# Varying a nanobody against a CRM domain-containing protein

The target is a CRM domain-containing protein from an Opitutae bacterium.

Target sequence: MSYTLTGKDRGRLKSLAKTRPVDLKVGKKGITDNLLSEIRRLIENEPLLKLRLSPDKSLRLEQISELEGKLPVSLIAMVGKTASFLKLDP

Starting nanobody, numbered sequentially rather than by an antibody scheme: QVQLVESGGGLVQAGGSLRLSCAASGSVSSIVVVGWYRQAPGKERELVAAINLLTGETYYADSVKGRFTISRDNAKNTVYLQMNSLKPEDTAVYYCAAKRASDFGTYWGQGTQVTVSS

This is the structural model for those sequences.
């Protein structure tokens, strides 16, 4: 078998990501150092992170890119204004 | 169950290159992230690089950006760490780790020694 997730495992992962309550909301100031520090603390012992991002799609995509560049996280799901990230650190 | 086997470690002079391999066997379709950690004597284990197998996105620690590259060969169920411009401070045991999709638990390899001489 290759590294391609089965449909069952993919579905389970996305369900976990979708049902998780929002952990933090990114405010009008955007991705601040204080926000990054708070996220680092939250993901110390959690495998998933769910953020409420900008209502503006273009800015929301920029926020996702910035988060992935600054934190060891990777996007696995988007629902409306929320994005769910997997912690890359094992 | 997944088994991870690292290879490619060894002794190399500063400025040199090594390629580490992490070969996976077993239920590899259950893995969502593969990462490389390293631990030098007396130091904490640190994340070096990781790849999200769902998206292909990669992550690198600041200390290795521009010098190390993580990649994968899905046909061989293998993840690689290409280490260029090696420095003595890169000396460590390097571990491959794989995160399960179902519960985010981790499989660990046994490690491979990398020693960079000045």
């Amino acid at each position: 078998m290759s590294y391609t997730l089965t449909g069952k495992d993919r579905g389970r992962l996305k369900s976990l990501a979708k049902t998780r309550p929002v952990d933090l909301k990114v405010g009008k100031k955007g991705i601040t150092d204080n926000l990054l520090s708070e996220i680092r603390r939250l993901i110390e012992n959690e495998p998933l992170l769910k953020l409420r991002l900008s209502p503006d799609k273009s800015l929301r995509l920029e926020q996702i890119s910035e988060l992935e560049g600054k934190l060891p996280v990777s996007l696995i799901a988007m629902v409306g204004k929320t994005a769910s990230f997997l912690k890359l650190d094992p | 169950q997944v088994q991870l086997v690292e290879s490619g470690g060894g002794l190399v002079q500063a400025g040199g290159s090594l390629r580490l391999s992490c070969a996976a066997s077993g239920s590899v379709s259950s893995i969502v992230v593969v990462g490389w950690y390293r631990q030098a004597p007396g130091k904490e284990r640190e994340l070096v690089a990781a790849i999200n197998l769902l998206t292909g996105e990669t992550y690198y620690a600041d200390s290795v950006k521009g010098r190390f590259t993580i990649s994968r060969d899905n046909a061989k169920n293998t993840v690689y760490l290409q280490m260029n411009s090696l420095k003595p401070e890169d000396t460590a045991v390097y571990y491959c780790a794989a995160k399960r999709a179902s519960d985010f638990g981790t499989y660990w390899g046994q490690g491979t020694q990398v020693t960079v001489s000045s």

All structures and outcomes here were computed from models of the binding interface, not measured.

## 1. S102E

The binder's S102, in CDR3, only grazed target R12. Given S102E, the variant was expected to fall short of the starting design in binding the target. The glutamate's backbone hydrogen-bonded to R12, but binder V32 and V33 lost contact with target L86, and binder V34 with target Y3. Those nonpolar contacts may have been worth more than the new bond.

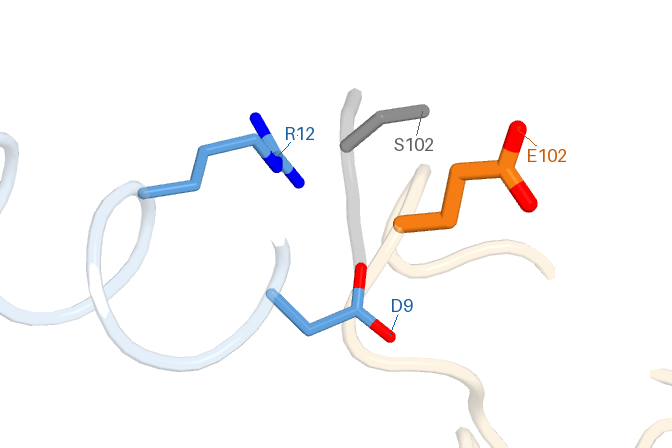
S102E beside target D9 and R12, with the old side chain in gray, the new one in orange and target residues in blue. Each close-up shows one of several predicted models, with close polar atoms joined by dashes; the text follows the consensus of the predictions, so the two can differ.

## 2. S30I/V34G/N52E/S102Q

In CDR1, S30 brushed target L5 and D9, and V34 rested against target Y3. In CDR2, N52 hydrogen-bonded to target S74 and touched L88, while S102 lay near target R12. There was reason to expect that these substitutions made binding much weaker. No reliable binding arrangement emerged, so the contacts could not show which change was responsible.

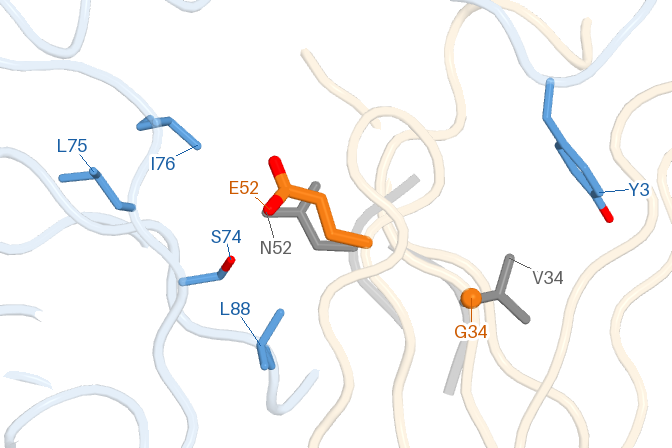
N52E and V34G laid onto the earlier design's pose, with target Y3, S74 and L88.

## 3. S30M/N52L/E57H/S102W

This variant also replaced S30, N52 and S102, along with CDR2's E57, which hydrogen-bonded to target S74 but sat near the negatively charged E68. The predicted outcome for engagement of the target was a large loss. The binder again could not be placed with confidence. Added bulk or lost hydrogen bonds might have contributed, but neither was isolated.

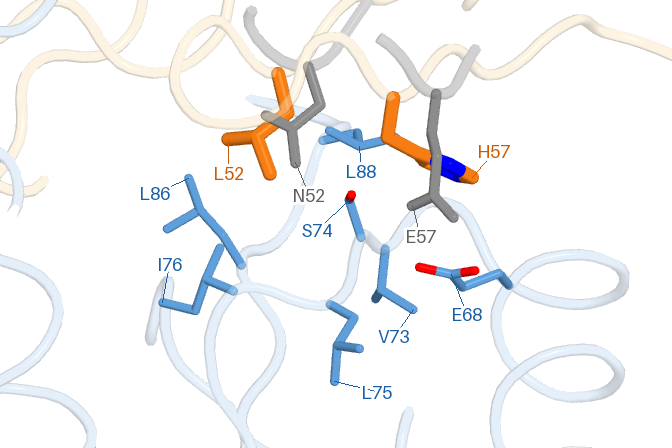
N52L and E57H with target E68, S74 and L88.

## 4. S102D

Here S102, at the fringe of target R12, became the shorter acidic residue. With S102D, the variant was expected to bind less well than the starting design. The aspartate only skimmed target D9 and R12, and binder V28 and V34 lost contact with target Y3. Since glutamate had also fared poorly, nearby D9 may have offset any attraction between an acid and R12.

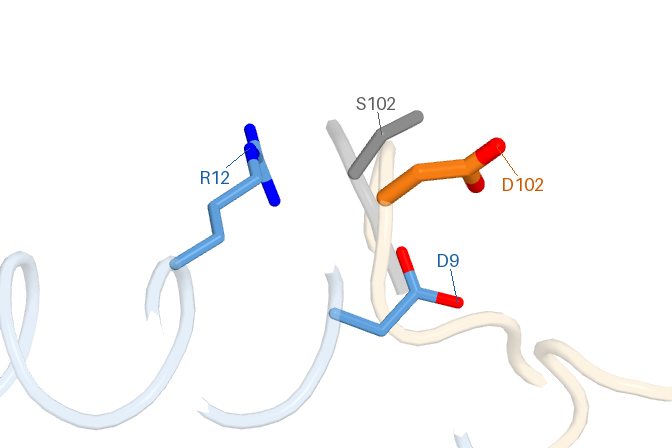
S102D with target D9 and R12.

## 5. A101S

The methyl group of CDR3's A101 lay against target L5. There was reason to expect that A101S made binding weaker. The serine touched target L13 instead and hydrogen-bonded to R12 through its backbone, while binder V32 and V33 lost target L86. A hydroxyl was probably a poor match for these leucines, which could not replace the hydrogen bonds it makes with water.

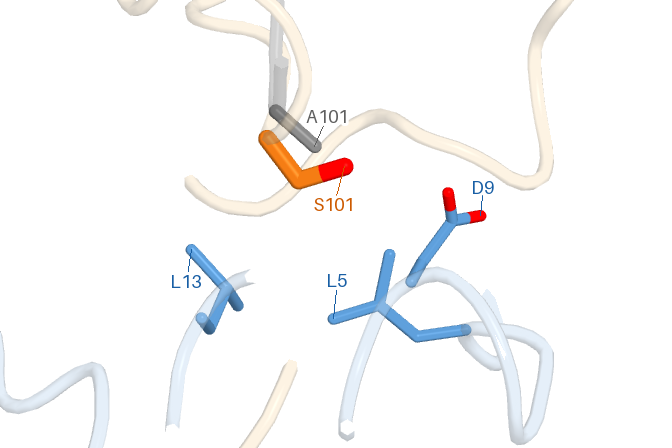
A101S with target L5, D9 and L13.

## 6. E57N

This substitution changed only E57, the CDR2 acid bonded to target S74 and close to target E68. The computed outcome for engagement of the target was an improvement, and the variant became the running best.

N57 nestled against target S65 and E68 and hydrogen-bonded to both. The binder settled into a different position, in which its V33 reached target S74 and its framework L47 met target P72, while its A24 and V28 left target Y3. The likely reason for the gain was that a neutral amide removed the repulsion and could donate a hydrogen bond to the very carboxylate that had opposed the glutamate.

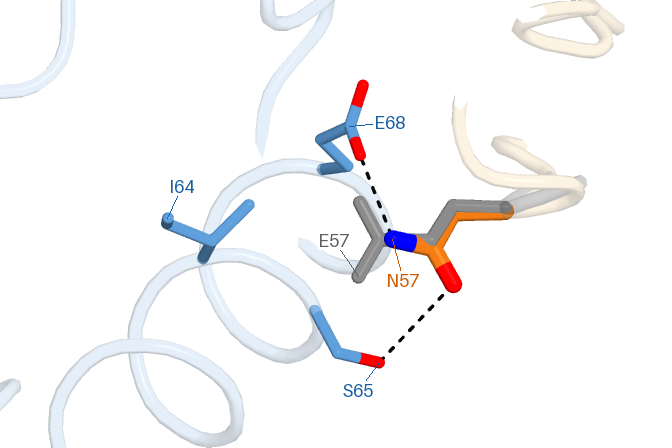
E57N with target I64, S65 and E68, the old binder laid onto the new pose.

## 7. V32I

CDR1's V32 leaned on target L5. Given V32I, the variant was expected to surpass the running best in binding the target, and it was carried forward with E57N. The isoleucine kept the same partner, so no new contact explained the gain. Its extra carbon may simply have filled the nonpolar space beside L5 more snugly.

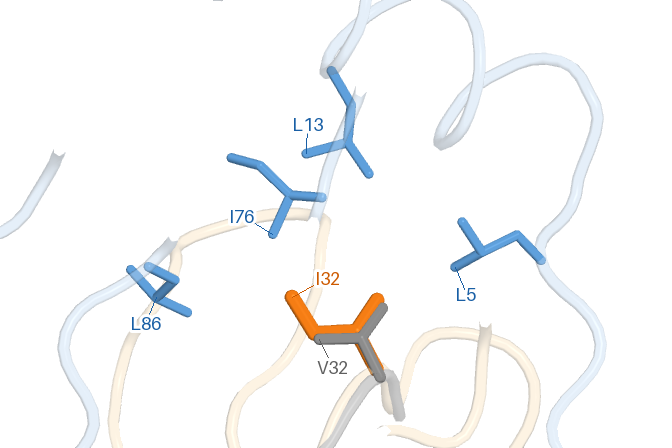
V32I with target L5, L13, I76 and L86.

## 8. S30G/I32V/N52S/K99R

S30 lay lightly by target L5 and D9, and I32 against L5. N52 now hydrogen-bonded to target E68 and the backbone of L75, while CDR3's K99 lay along target L86 and L88. There was reason to expect that this combination made binding far weaker.

The binder moved, and S52 made neither of the asparagine's bonds. R99 bonded to the backbone of target D89 but approached the positively charged K87. Lost bonds, repulsion and the reversal of V32I could all have contributed.

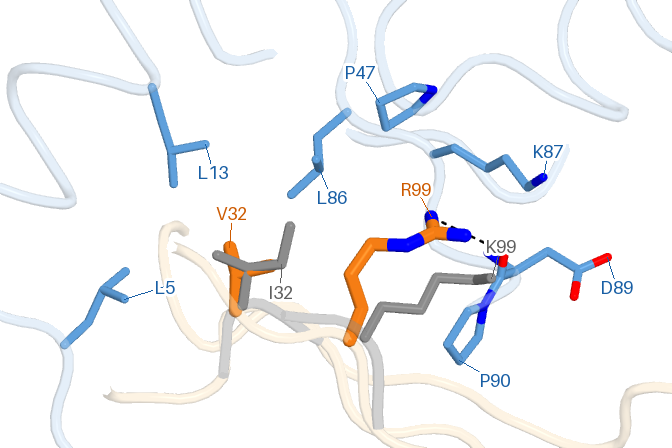
K99R and I32V with target L5, L86, K87 and D89, the old binder laid onto the new pose.

## 9. S30P/N52P/T58V/Y59I

Besides S30 and the hydrogen-bonding N52, this variant changed two more CDR2 residues: T58, which skirted target E68 and G69, and Y59, which covered target K70, L71 and P72. The modelled outcome for engagement of the target was a large loss.

P30 touched target D9, and V58 found no lasting partner. P52 met target S74 but could not donate hydrogen bonds, and I59 lay against E68 and S74, away from the tyrosine's patch. Disruption of CDR2 was a plausible cause, though no substitution was isolated.

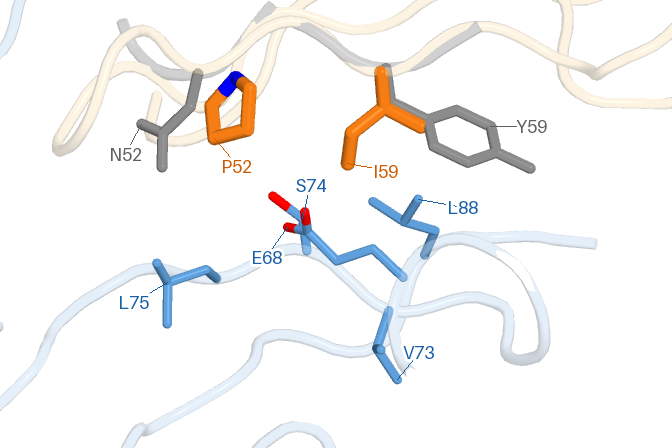
Y59I and N52P with target E68, S74 and L75, the old binder laid onto the new pose.

## 10. N52D

N52 bridged target E68 and the backbone of L75, and also touched S74. Given N52D, the variant was expected to fall short of the running best in binding the target. The aspartate hydrogen-bonded to S74 but lost both original bonds. As the two side chains are nearly the same shape, the likely cause was exchanging a hydrogen-bond donor for a negative charge near E68.

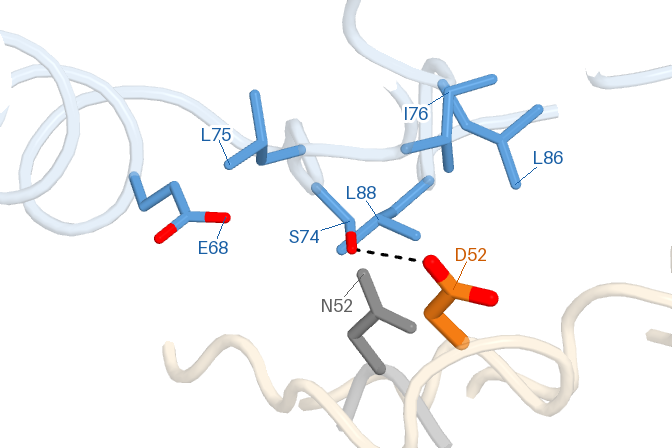
N52D with target E68, S74 and L75.

## 11. I32V/N57Q/K99D/F104M

I32 touched target L5, N57 bonded to target E68, and K99 lay along target L86 and L88. CDR3's F104 sat among target L13, L16, L48, I76 and L86. There was reason to expect that changing them together made binding much weaker. The model gave no dependable complex. The variant altered both earlier gains and removed an aromatic ring from a hydrophobic site, but the blame could not be divided.

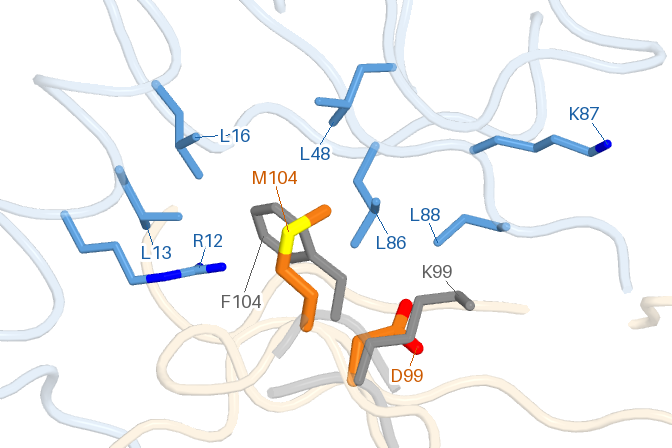
F104M and K99D laid onto the earlier design's pose, with target L13, L16, L48 and L86.

## 12. V28I

CDR1's V28 made only glancing contact with target M1. The predicted outcome of V28I for engagement of the target was essentially no change, and the running best stayed. The isoleucine brushed target Y3, and binder I31 gained a backbone hydrogen bond to that residue. The larger side chain probably remained too peripheral to add useful packing.

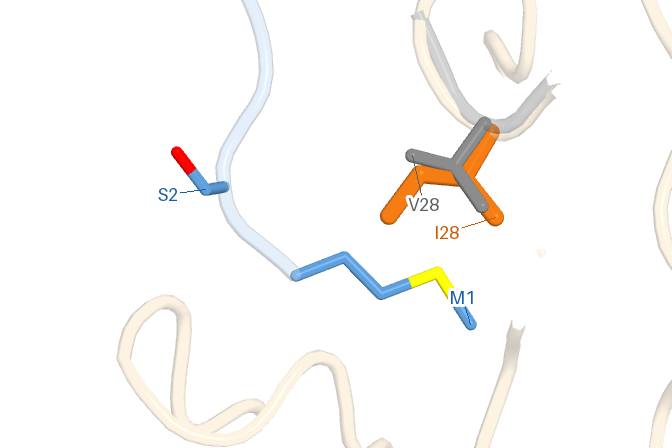
V28I with target M1 and S2.

## 13. Y59L

The ring of Y59 spread across target K70, L71 and P72. With Y59L, the variant was expected to bind less well than the running best. The leucine made only faint contacts, with target E68, L71, V73 and L88, and binder N52 lost its bond to E68. A branched side chain apparently could not cover this surface as a flat ring did.

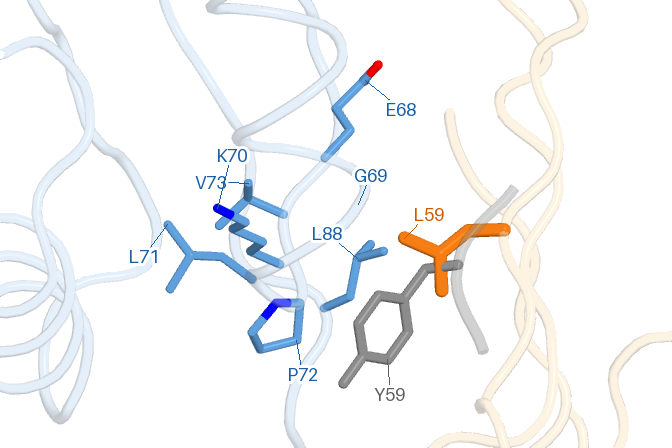
Y59L with target E68, K70, L71 and P72.

## 14. F104Y

F104 occupied the hydrophobic site formed by target L13, L16, L48, I76 and L86. There was reason to expect that F104Y made binding weaker. The tyrosine kept L13 and L16 and hydrogen-bonded to the backbone of target R12, but lost L48, I76 and L86. Its hydroxyl likely drew the ring toward a polar partner at the expense of burial.

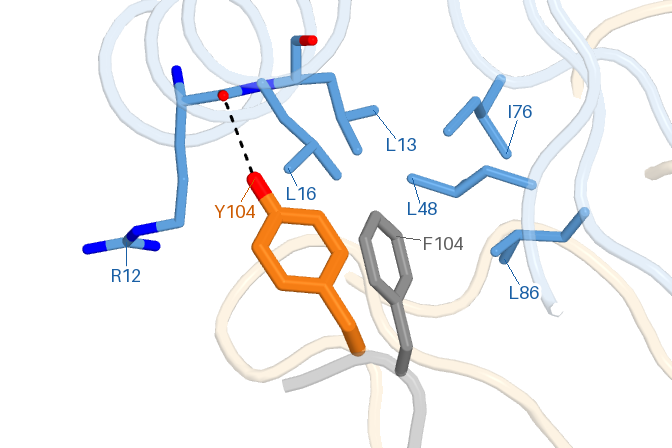
F104Y with target R12, L13, L16, L48, I76 and L86.

## 15. V28I/V34M/K99T/R100Y

V28 was just within reach of target M1, and K99 lay along target L86 and L88. Neither CDR1's V34 nor CDR3's R100 touched the target consistently. The computed outcome for engagement of the target was an improvement, and all these substitutions entered the running best.

The backbones of binder I28, S29 and I31 hydrogen-bonded to target Y3. T99 only grazed L86, while M34 and Y100 had no stable target partners. Better seating of CDR1 or the removal of positive charge might have helped. V28I alone had been neutral and the others were not tested singly, so none could take the credit.

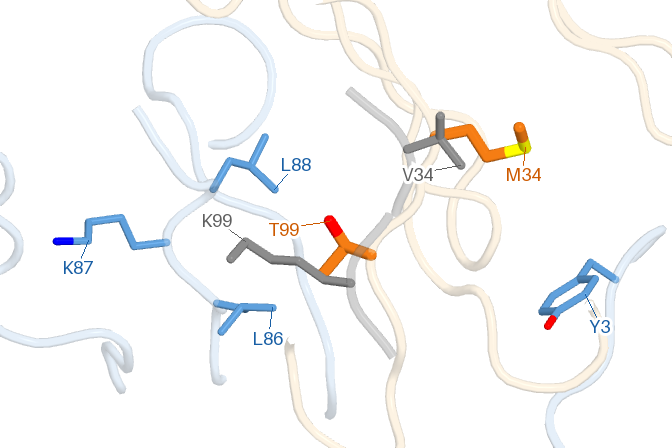
K99T and V34M with target Y3, L86, K87 and L88.

## 16. S30D

In the new running best, CDR1's S30 hydrogen-bonded to target D9. Given S30D, the variant was expected to fall short of that design in binding the target. The aspartate still touched D9 but lost the bond. Replacing a hydroxyl donor with a carboxylate probably turned an attraction into a repulsion.

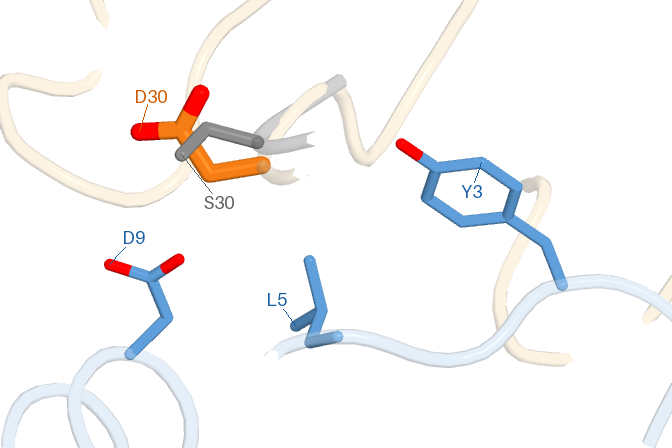
S30D with target Y3, L5 and D9.

## 17. S102A

S102 sat loosely beside target D9 and R12. There was reason to expect that S102A made binding neither stronger nor weaker, and it was not kept. The alanine hydrogen-bonded to R12 through its backbone, which needs no particular side chain. The serine hydroxyl thus seemed dispensable, and the earlier acids had more likely suffered from what they added than from what they removed.

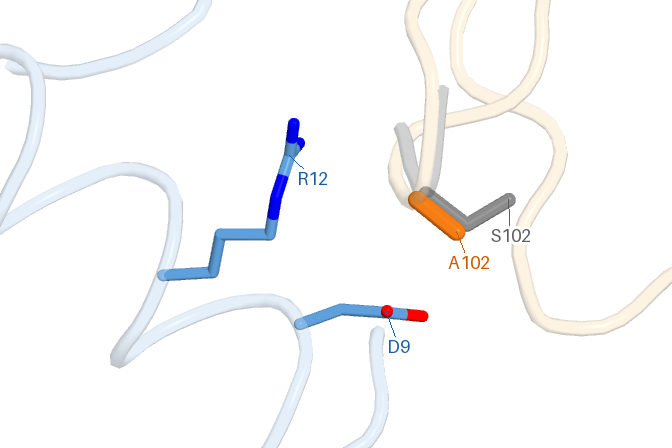
S102A with target D9 and R12.

## 18. Y59F

Y59 still lay over target K70, L71 and P72. The predicted outcome of Y59F for engagement of the target was about the same as before, so the tyrosine stayed. Phenylalanine preserved the same contacts. Together with Y59L, this suggested that the ring mattered and its hydroxyl contributed little.

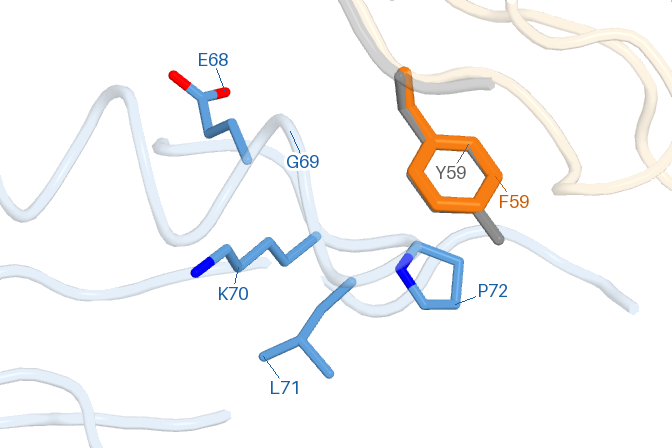
Y59F with target K70, L71 and P72.

## What the predictions favor

The best design was variant 15, carrying V28I/V32I/V34M/E57N/K99T/R100Y. Its interface was modelled with confidence, and it was predicted to bind far better than the start.

Final sequence: QVQLVESGGGLVQAGGSLRLSCAASGSISSIIVMGWYRQAPGKERELVAAINLLTGNTYYADSVKGRFTISRDNAKNTVYLQMNSLKPEDTAVYYCAATYASDFGTYWGQGTQVTVSS

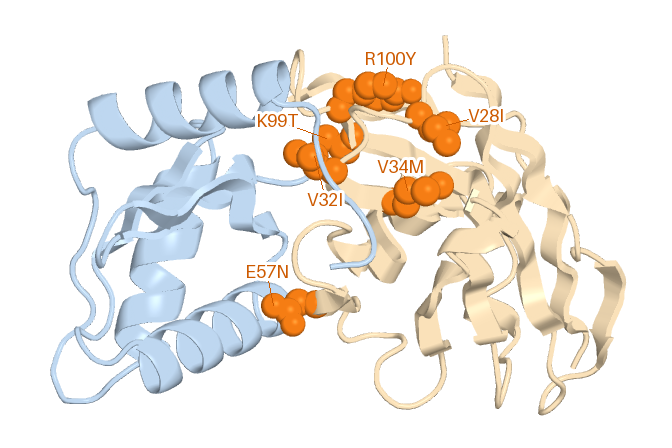
The final complex, with the target in pale blue, the binder in pale orange and side chains that differ from the start as orange spheres.

The predictions favor nonpolar side chains against this target's leucines: isoleucine at binder position 32 beside target L5, alanine at 101 against L5 and L13, and phenylalanine at 104 in the site reaching L48, I76 and L86. Position 59 suits an aromatic ring, either tyrosine or phenylalanine, over target K70 to P72.

Near the target's acids, they favor neutral hydrogen-bond donors: asparagine at binder positions 52 and 57 for target E68, and serine at 30 for target D9. In the final model, the CDR1 backbone also held target Y3, and framework Y37 engaged target D89 and P90.

The choices to avoid are acids at binder positions 30, 52, 57 and 102, hydroxyls at 101 and 104, and leucine in place of the ring at 59. Every variant that changed N52 was predicted to bind worse, although only N52D tested that position alone.